Mutating an antibody Fv against a bacterial XRE family regulator

The surface this antibody Fv covers is a patch of helices and loops, rich in charged side chains, on a bacterial XRE family transcriptional regulator. Every structure and effect described here is computed, not measured.

Target sequence: MPKKPPDSPILDARYWKLMKRVAANIKRVRSERRLTQEDMLSLGFERRWFQRIESGTYSVSLPTLDRLARAFKVDVSEFFHP

Starting Fv: VH: EVKLLESGPGLVQPSQTLSLTCTVSGFSLDDYDVSWVRQPPGKGLEWIAAILLYGITRYNSALKSRLSINRDTSKSQVFLKMNSLQTEDTAIYFCTRPATPRQEFYWGPGTMVTVSS VL: DIQMTQSPPSLSASLGDKVTITCQASQDVSTLLAWYQQKPGKAPRQLIRYGSRLALGTPSRFSGSGSGRDFSFSISNVASEDIASYYCLQHTPKYTFGAGTKLEIK

Modelled complex:
């Protein structure tokens, strides 16, 4: 299991709760597109890196979210559903 | 308006190869998955194959050795082949566009395929 | 592939009854399960998505619950228009339907 970075004033428990929500939405959208994690490799997402993204233990950047939105052919807002 | 329409041979003999076509309109095959689902007379629904974004294919494991799915995006067509037909392959064959996050599941009317000698 | 065990295979109900149908998955499918209604000679229609969410146009007398491996679908106040076969569908990367439940009104 990838570990989340240590907390800091900016990357605190509240922030990591948001990353858990984003990760859950990424997994949901991928599942709705019926793509496996293995398919993500063929789309250019390295295996361990993508596992960290979906586990919510990685601080995902906006450029990465844009890449995912393009790959899944959805709007980036899909990753922020409550 | 989203539409899907199946076409096929109707009657085929055992051991022959089934070829089905799904013609779609109202959406691009580049943007949406298409699946095939069959239903033997009086029996339940069975998913058999899908073609996804980027042309990725999925097959029902029990049927995989006999199946091939592909598409021609420019013609808005999805093709299904099934080899080595048997009488238990007799069914109505539907093509479908599964639901996306915000959009409905769509079904064609289905086409009957009878495998009989 | 994931097996879906649906029961019962058939039901006979009186108008106004509540009926319940169950599906069990061989593996955890989270909430990725839908319920379909199919009338004779027609394509299936989705009634419930994500285990419990009503699909567009589904009357509120239909309900679904469950997550993981165990799911239930209920019809309250069964009406004559509910005569149909009902199927669960798990929608992970490879779909699997339950075997179906035929509902009849006596």
């Amino acid at each position: 299991m990838p570990k989340k970075p240590p907390d800091s004033p900016i990357l605190d428990a509240r922030y990591w709760k948001l990353m858990k929500r984003v990760a859950a939405n990424i997994k949901r959208v991928r599942s709705e597109r019926r793509l496996t994690q293995e398919d993500m490799l063929s789309l250019g997402f390295e295996r361990r890196w993508f596992q960290r993204i979906e586990s919510g233990t990685y601080s995902v950047s906006l450029p990465t979210l844009d890449r995912l939105a393009r790959a899944f052919k959805v709007d980036v807002s899909e990753f922020f559903h409550p | 308006e989203v539409k899907l329409l199946e076409s096929g041979p109707g009657l085929v003999q055992p051991s022959q190869t089934l070829s089905l076509t799904c013609t779609v309109s109202g959406f691009s095959l580049d943007d949406y998955d298409v699946s095939w689902v069959r239903q033997p007379p009086g029996k339940g629904l069975e998913w058999i194959a899908a073609i996804l974004l980027y042309g990725i294919t999925r097959y029902n494991s029990a049927l995989k050795s006999r199946l091939s799915i592909n598409r021609d995006t420019s013609k808005s067509q999805v093709f299904l082949k099934m080899n080595s037909l048997q009488t238990e392959d007799t069914a109505i064959y539907f093509c479908t566009r599964p639901a996306t996050p915000r959009q409905e599941f769509y079904w064609g009317p289905g086409t009957m395929v009878t495998v009989s000698s | 592939d994931i097996q879906m065990t649906q029961s019962p295979p058939s039901l006979s109900a009186s108008l106004g009854d509540k009926v319940t149908i169950t599906c069990q998955a061989s593996q955890d499918v989270s909430t990725l399960l839908a319920w379909y209604q199919q009338k004779p000679g027609k394509a299936p229609r989705q009634l419930i998505r994500y285990g419990s969410r009503l699909a567009l146009g589904t009357p509120s007398r239909f309900s679904g619950s469950g997550s993981g491996r165990d799911f239930s679908f209920s019809i309250s106040n069964v009406a004559s228009e509910d005569i149909a076969s009902y199927y669960c569908l798990q929608h992970t990367p490879k779909y699997t339907f339950g075997a179906g439940t035929k509902l009849e009104i006596k």

The prefixes H: and L: mark the binder's heavy and light chains, and unprefixed residues belong to the target. Numbering is sequential along each chain. Each mutant is made from, and compared with, the working design, meaning the best so far.

Does H:P101S/L:R53Y make this Fv a weaker binder? No, it is predicted to be a stronger one, and it becomes the working design. In CDR-H3, the proline rests against E32, whereas serine hydrogen-bonds to R28 and E78 and, through the backbone, to E32. A small polar residue may suit these charged neighbors. In CDR-L2, neither residue at L:53 holds a steady contact, and this mutant cannot separate the two mutations.

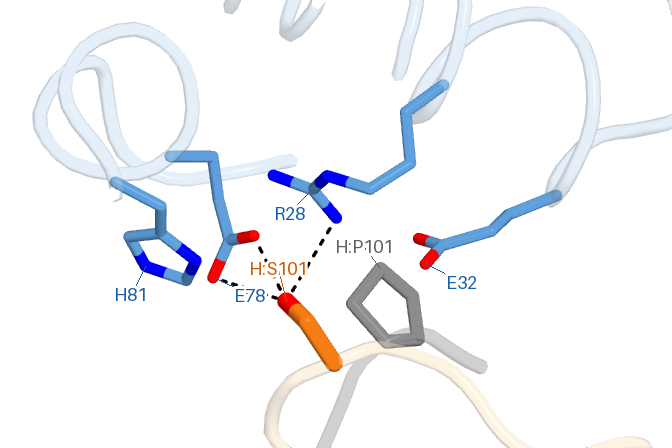
H:P101S beside R28, E32, E78 and H81, with the old side chain gray, the new one orange and target residues blue. Dashes in these pictures mark polar contacts in a single prediction; the text goes by what most predictions agree on, which may be fewer bonds.

What would you expect H:L53N/L:Y50A to do to binding strength, if anything? It is predicted to weaken binding greatly, and is dropped. H:L53 in CDR-H2 lies against R33, F72 and K73, while L:Y50 in CDR-L2 covers R28 and hydrogen-bonds to E32. The mutant cannot be placed reliably on the target, perhaps because both chains give up nonpolar packing surface.

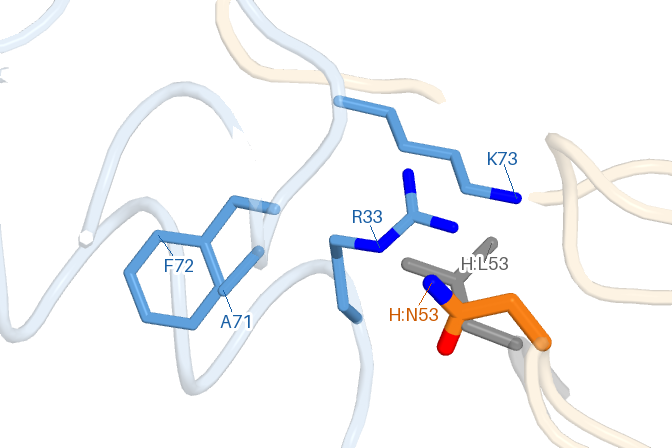
H:L53N with R33, A71, F72 and K73.

Would H:D33I make the binder better? Probably not; it looks worse in the prediction and is set aside. In CDR-H1, a salt bridge to R34 gives way to packing against R33 and R34. Although H:W47 and L:P93 gain contacts with R34, H:D31 and H:R58 lose backbone hydrogen bonds. In this design, the added packing seems not to repay the loss of an acidic partner for R34.

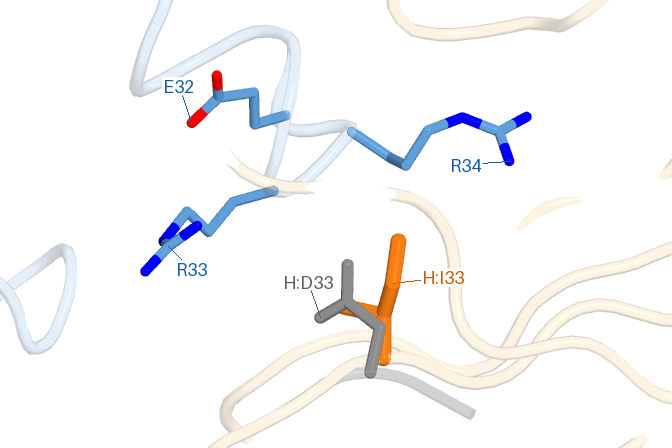
H:D33I with E32, R33 and R34.

Does L:S30D/L:L32S weaken the binder? No, modelled binding is stronger, and both CDR-L1 mutations are kept. L:D30 forms a salt bridge with K27, where serine had no lasting contact, and L:S32 hydrogen-bonds to S31, which leucine only leaned on. Both plausibly suit this polar helix. Nearby, L:R49 pairs with E32 while approaching R28, and H:S101 and L:Y50 lose hydrogen bonds.

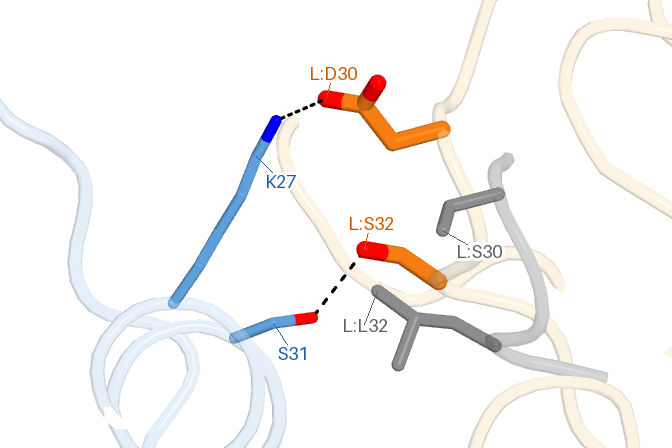
L:S30D and L:L32S with K27 and S31.

How would you expect H:S101R/L:R49L to affect binding? Probably weaken it, by the prediction, so neither mutation stays. H:R101 gains a backbone hydrogen bond to E32 but presses its positive charge against R28. Leucine at framework position L:49 removes a similar repulsion, along with the salt bridge to E32. L:Y53, which by now lies against R28 and H81, loses those contacts. Any of these costs could contribute.

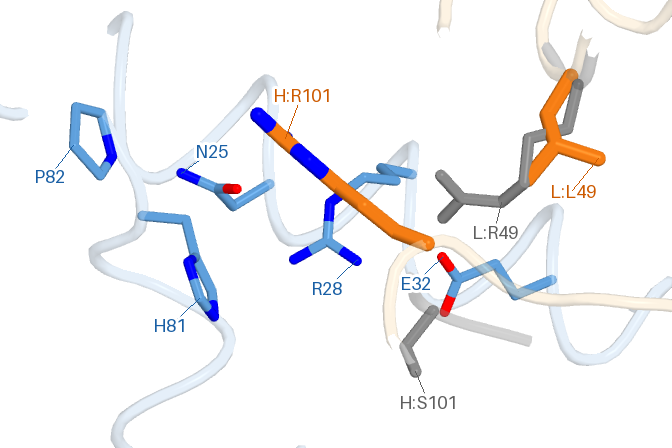
H:S101R and L:R49L near R28, E32 and H81, with the old binder laid onto the new pose.

Would H:S35T/L:Y95F improve the binder? Probably not; predicted binding is about the same, and the working design stands. Threonine in CDR-H1 loses the serine's hydrogen bond to R34, while phenylalanine in CDR-L3 lies against R34 as tyrosine does. Neither that hydrogen bond nor the tyrosine hydroxyl appears essential.

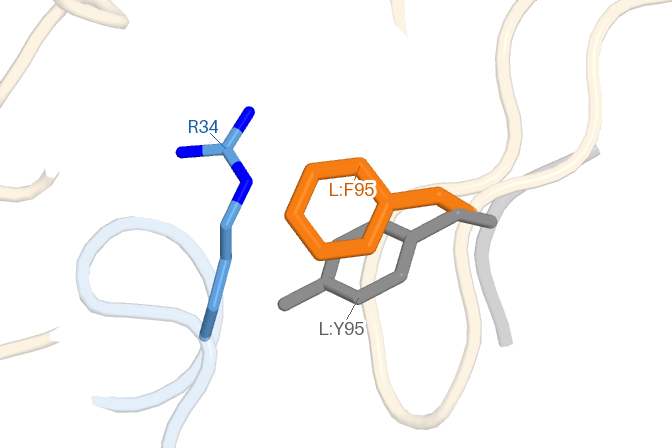
L:Y95F with R34.

Does H:L52N make this a weaker binder? Yes, far weaker in the prediction, so leucine stays. This CDR-H2 residue sits against R34, and with asparagine no dependable bound arrangement emerges. The two side chains are similar in size, which suggests that the position needs nonpolar surface. Arginine can use such a partner, since its charge sits on a hydrocarbon stem.

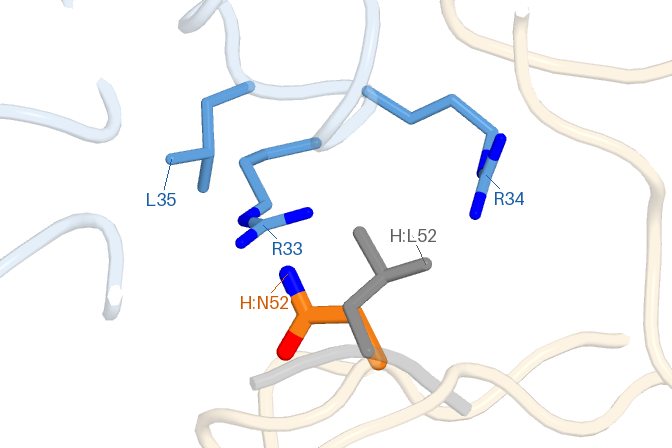
H:L52N with R33, L35 and the intervening R34.

What, if anything, should L:Y95R do to binding strength? It is predicted to weaken it sharply, and is discarded. Arginine still touches R34, but replaces a neutral ring with a like charge, making repulsion the likely cause. Hydrogen bonds appear elsewhere, while the salt bridge from L:R49 to E32 disappears.

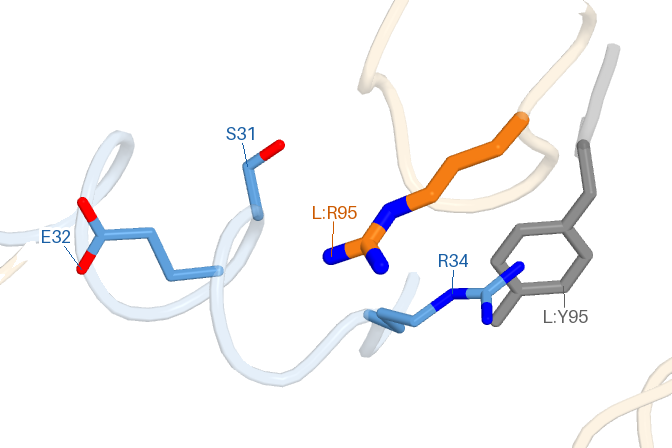
L:Y95R with S31, E32 and R34.

Would H:L53I/L:S32H make the binder better? Probably not; it is modelled as worse and is not kept. Isoleucine retains the leucine's contacts with R33, F72 and K73. Histidine loses the serine's hydrogen bond and only grazes R28 and S31, and L:R49 again parts from E32. The contacts point to a poor fit for the larger residue at L:32, though isoleucine's different branching could also matter.

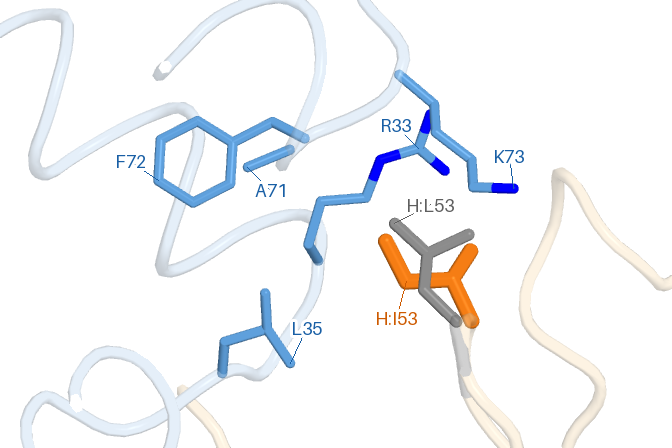
H:L53I with R33, F72 and K73 among its neighbors.

Does H:Y32R/L:Y95R weaken the binder? Yes, computed binding is weaker, and the working design is unchanged. H:Y32 in CDR-H1 only brushes R33, and its replacement puts a positive charge beside that arginine, just as L:R95 does beside R34. Repulsion is again plausible, but the contacts do not explain why the loss is smaller than with L:Y95R alone.

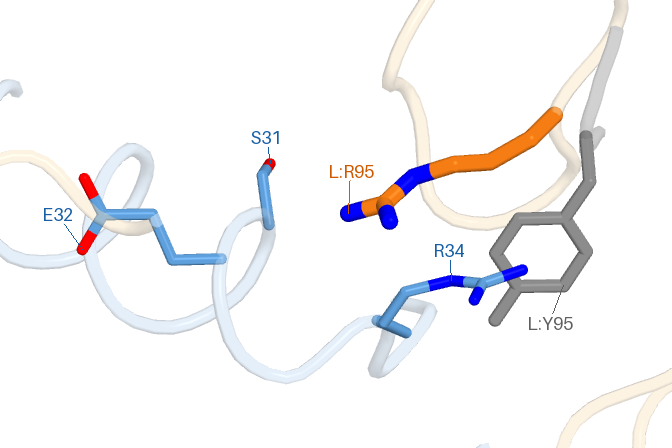
L:Y95R in the double mutant, with S31, E32 and R34.

What would you expect from L:Y95E? Probably stronger binding, according to the prediction, and it joins the working design. Glutamate replaces the ring's packing with a salt bridge to R34. L:H91 gains a hydrogen bond to S31 and L:P93 settles against R34, while H:S35 and L:T92 lose contacts. Charge best explains the series at L:95, where neutral rings are tolerated, a base is penalized and an acid is favored.

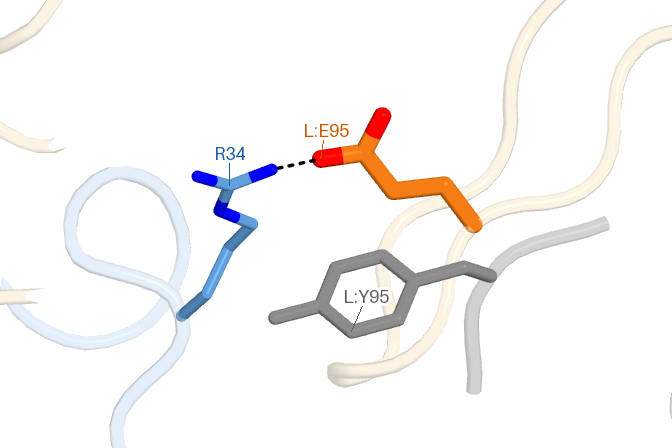
L:Y95E with R34.

Would H:T100Q/L:E95Q improve the binder? Probably not; predicted binding falls, and the pair is dropped. H:Q100 in CDR-H3 keeps the threonine's packing against R33 and adds a hydrogen bond to it. L:Q95 still reaches R34, but with a neutral hydrogen bond in place of the salt bridge. The lost charge is the likelier cost, although neither mutation is tested alone.

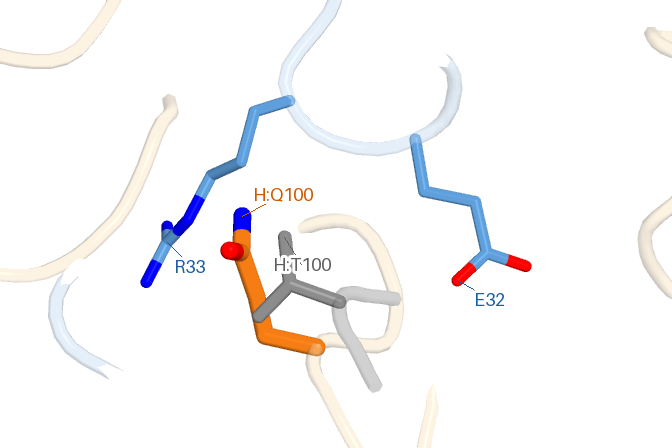
H:T100Q with E32 and R33.

Does H:R102Y make this a weaker binder? No, modelled binding is essentially unchanged, and arginine is retained. This CDR-H3 position trades a salt bridge with E78 for a backbone hydrogen bond to it and contact with H81. The gains and the loss appear to balance.

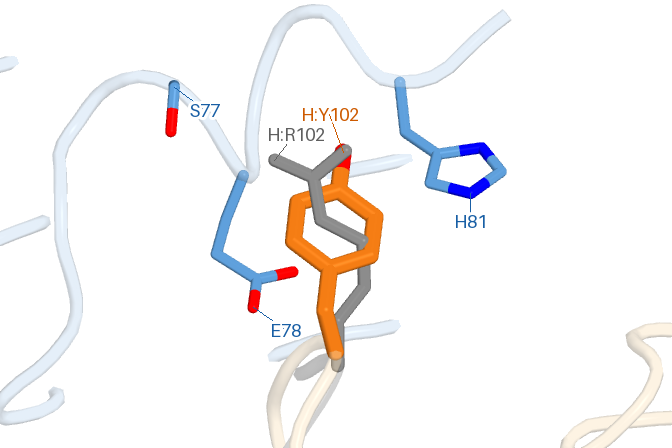
H:R102Y with S77, E78 and H81.

What effect on binding would you expect from L:Y53R? A large predicted weakening, so tyrosine stays. Restoring the starting residue removes a ring lying against R28 and H81 and sets a positive charge near R28. The salt bridge from L:R49 to E32 also goes. Lost packing and repulsion probably both count, and this single reversal suggests that tyrosine contributed to the gain from H:P101S/L:R53Y.

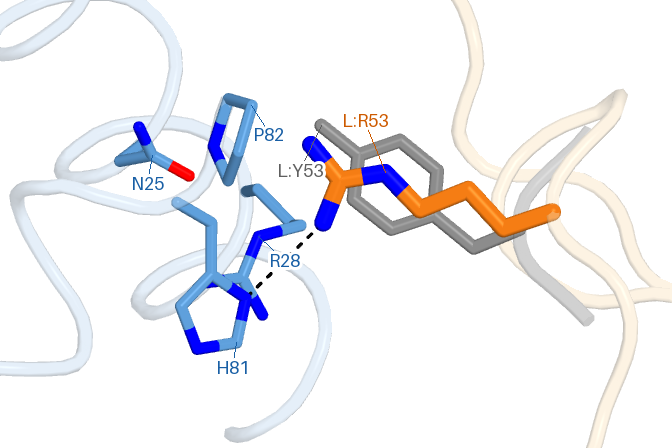
L:Y53R with N25, R28, H81 and P82.

Would H:R102F/L:D30R make the binder better? Probably not; it looks worse in the model and is left behind. Phenylalanine gives up the salt bridge to E78 but nestles among V29, E32, R33, V74 and E78. L:R30 turns the attraction to K27 into a meeting of like charges. Since tyrosine is tolerated at H:102, the charge reversal is the more likely culprit.

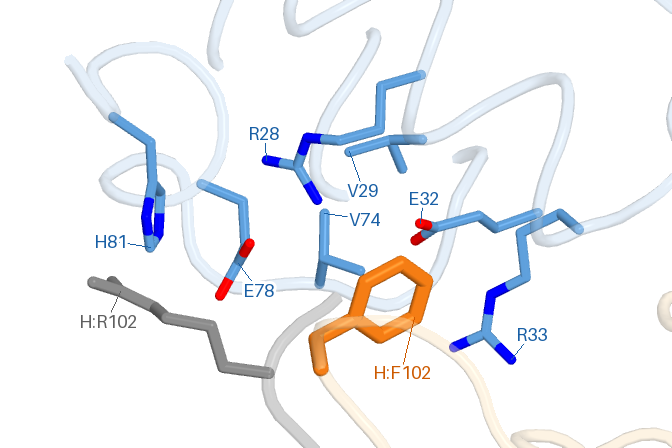
H:R102F with surrounding residues including V29, E32, R33, V74 and E78.

Does H:D33I/H:A99G weaken the binder? No, it is predicted to bind more strongly, and both mutations are carried forward. H:D33 now only skims E32, R33 and R34, whereas isoleucine packs against both arginines. H:G99 in CDR-H3 makes little contact, like the alanine before it. H:T100 shifts from R33 to E32 and hydrogen-bonds to E78, while H:R102 loses its salt bridge there.

H:D33I alone was unfavorable earlier, when it cost a salt bridge. With L:E95 now pairing with R34, the aspartate may be dispensable. Glycine may also let CDR-H3 settle differently, and this mutant cannot distinguish the two explanations.

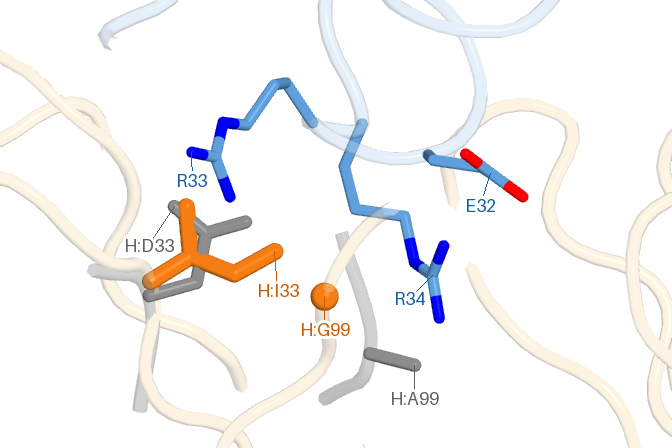
H:D33I and H:A99G with E32, R33 and R34.

What would you expect H:L52I to do to binding, if anything? Probably nothing; the prediction is about level, and leucine remains. Isoleucine keeps the contact with R34 and also reaches L35, while H:R58 regains a hydrogen bond to the R34 backbone. Set beside H:L52N, this suggests that hydrophobic character matters more here than exact shape.

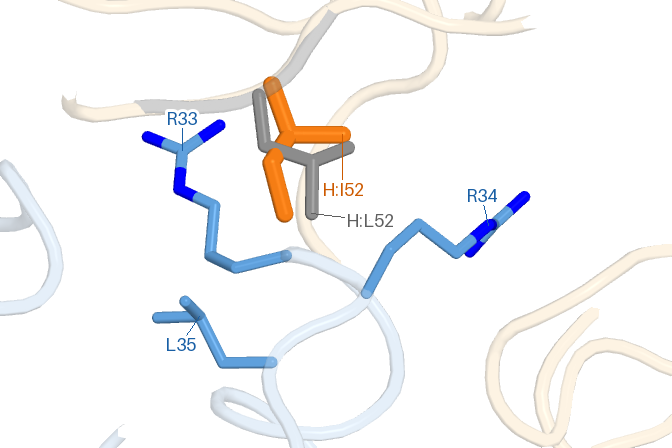
H:L52I with R33, R34 and L35.

The best design overall carries H:D33I/H:A99G/H:P101S and L:S30D/L:L32S/L:R53Y/L:Y95E. It is predicted to bind far better than the starting Fv, with a confidently modelled interface.

Final Fv: VH: EVKLLESGPGLVQPSQTLSLTCTVSGFSLDDYIVSWVRQPPGKGLEWIAAILLYGITRYNSALKSRLSINRDTSKSQVFLKMNSLQTEDTAIYFCTRPGTSRQEFYWGPGTMVTVSS VL: DIQMTQSPPSLSASLGDKVTITCQASQDVDTSLAWYQQKPGKAPRQLIRYGSYLALGTPSRFSGSGSGRDFSFSISNVASEDIASYYCLQHTPKETFGAGTKLEIK

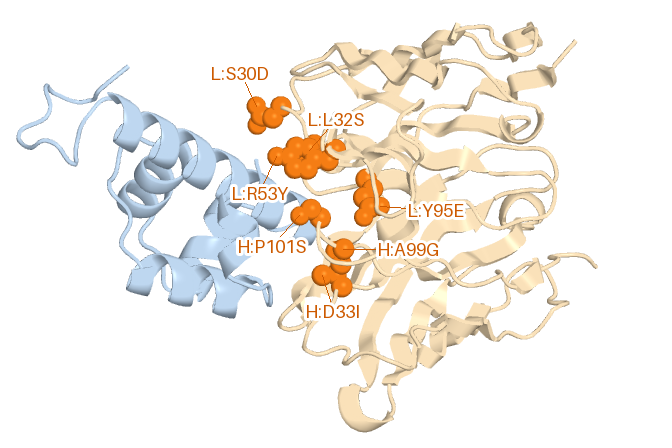
The final complex, with the target pale blue, the binder pale orange and side chains that differ from the start as orange spheres.

The predictions favor a binder that surrounds R34 with both an acid and nonpolar surface: glutamate at L:95, and leucine or isoleucine at H:52. Isoleucine at H:33 is supported only in the company of L:E95 and H:G99. Along the neighboring helix, they favor tyrosine at L:53 against R28 and H81, and the pairing of an acid at L:30 for K27 with a small hydrogen-bonding residue at L:32 for S31.

The modelled interface also rests on aliphatic H:L53 against R33, F72 and K73 and aromatic L:Y50 against R28, though their separate importance is unresolved. H:Y54 packing and the salt bridges from H:D31 to K73 and H:R58 to D39 are present at both start and end but are untested. Small polar residues at H:100 and H:101 hydrogen-bond to E78, and H:102 accepts arginine or tyrosine. The predictions disfavor asparagine in place of the CDR-H2 leucines and, most consistently, new arginines facing K27, R28, R33 or R34.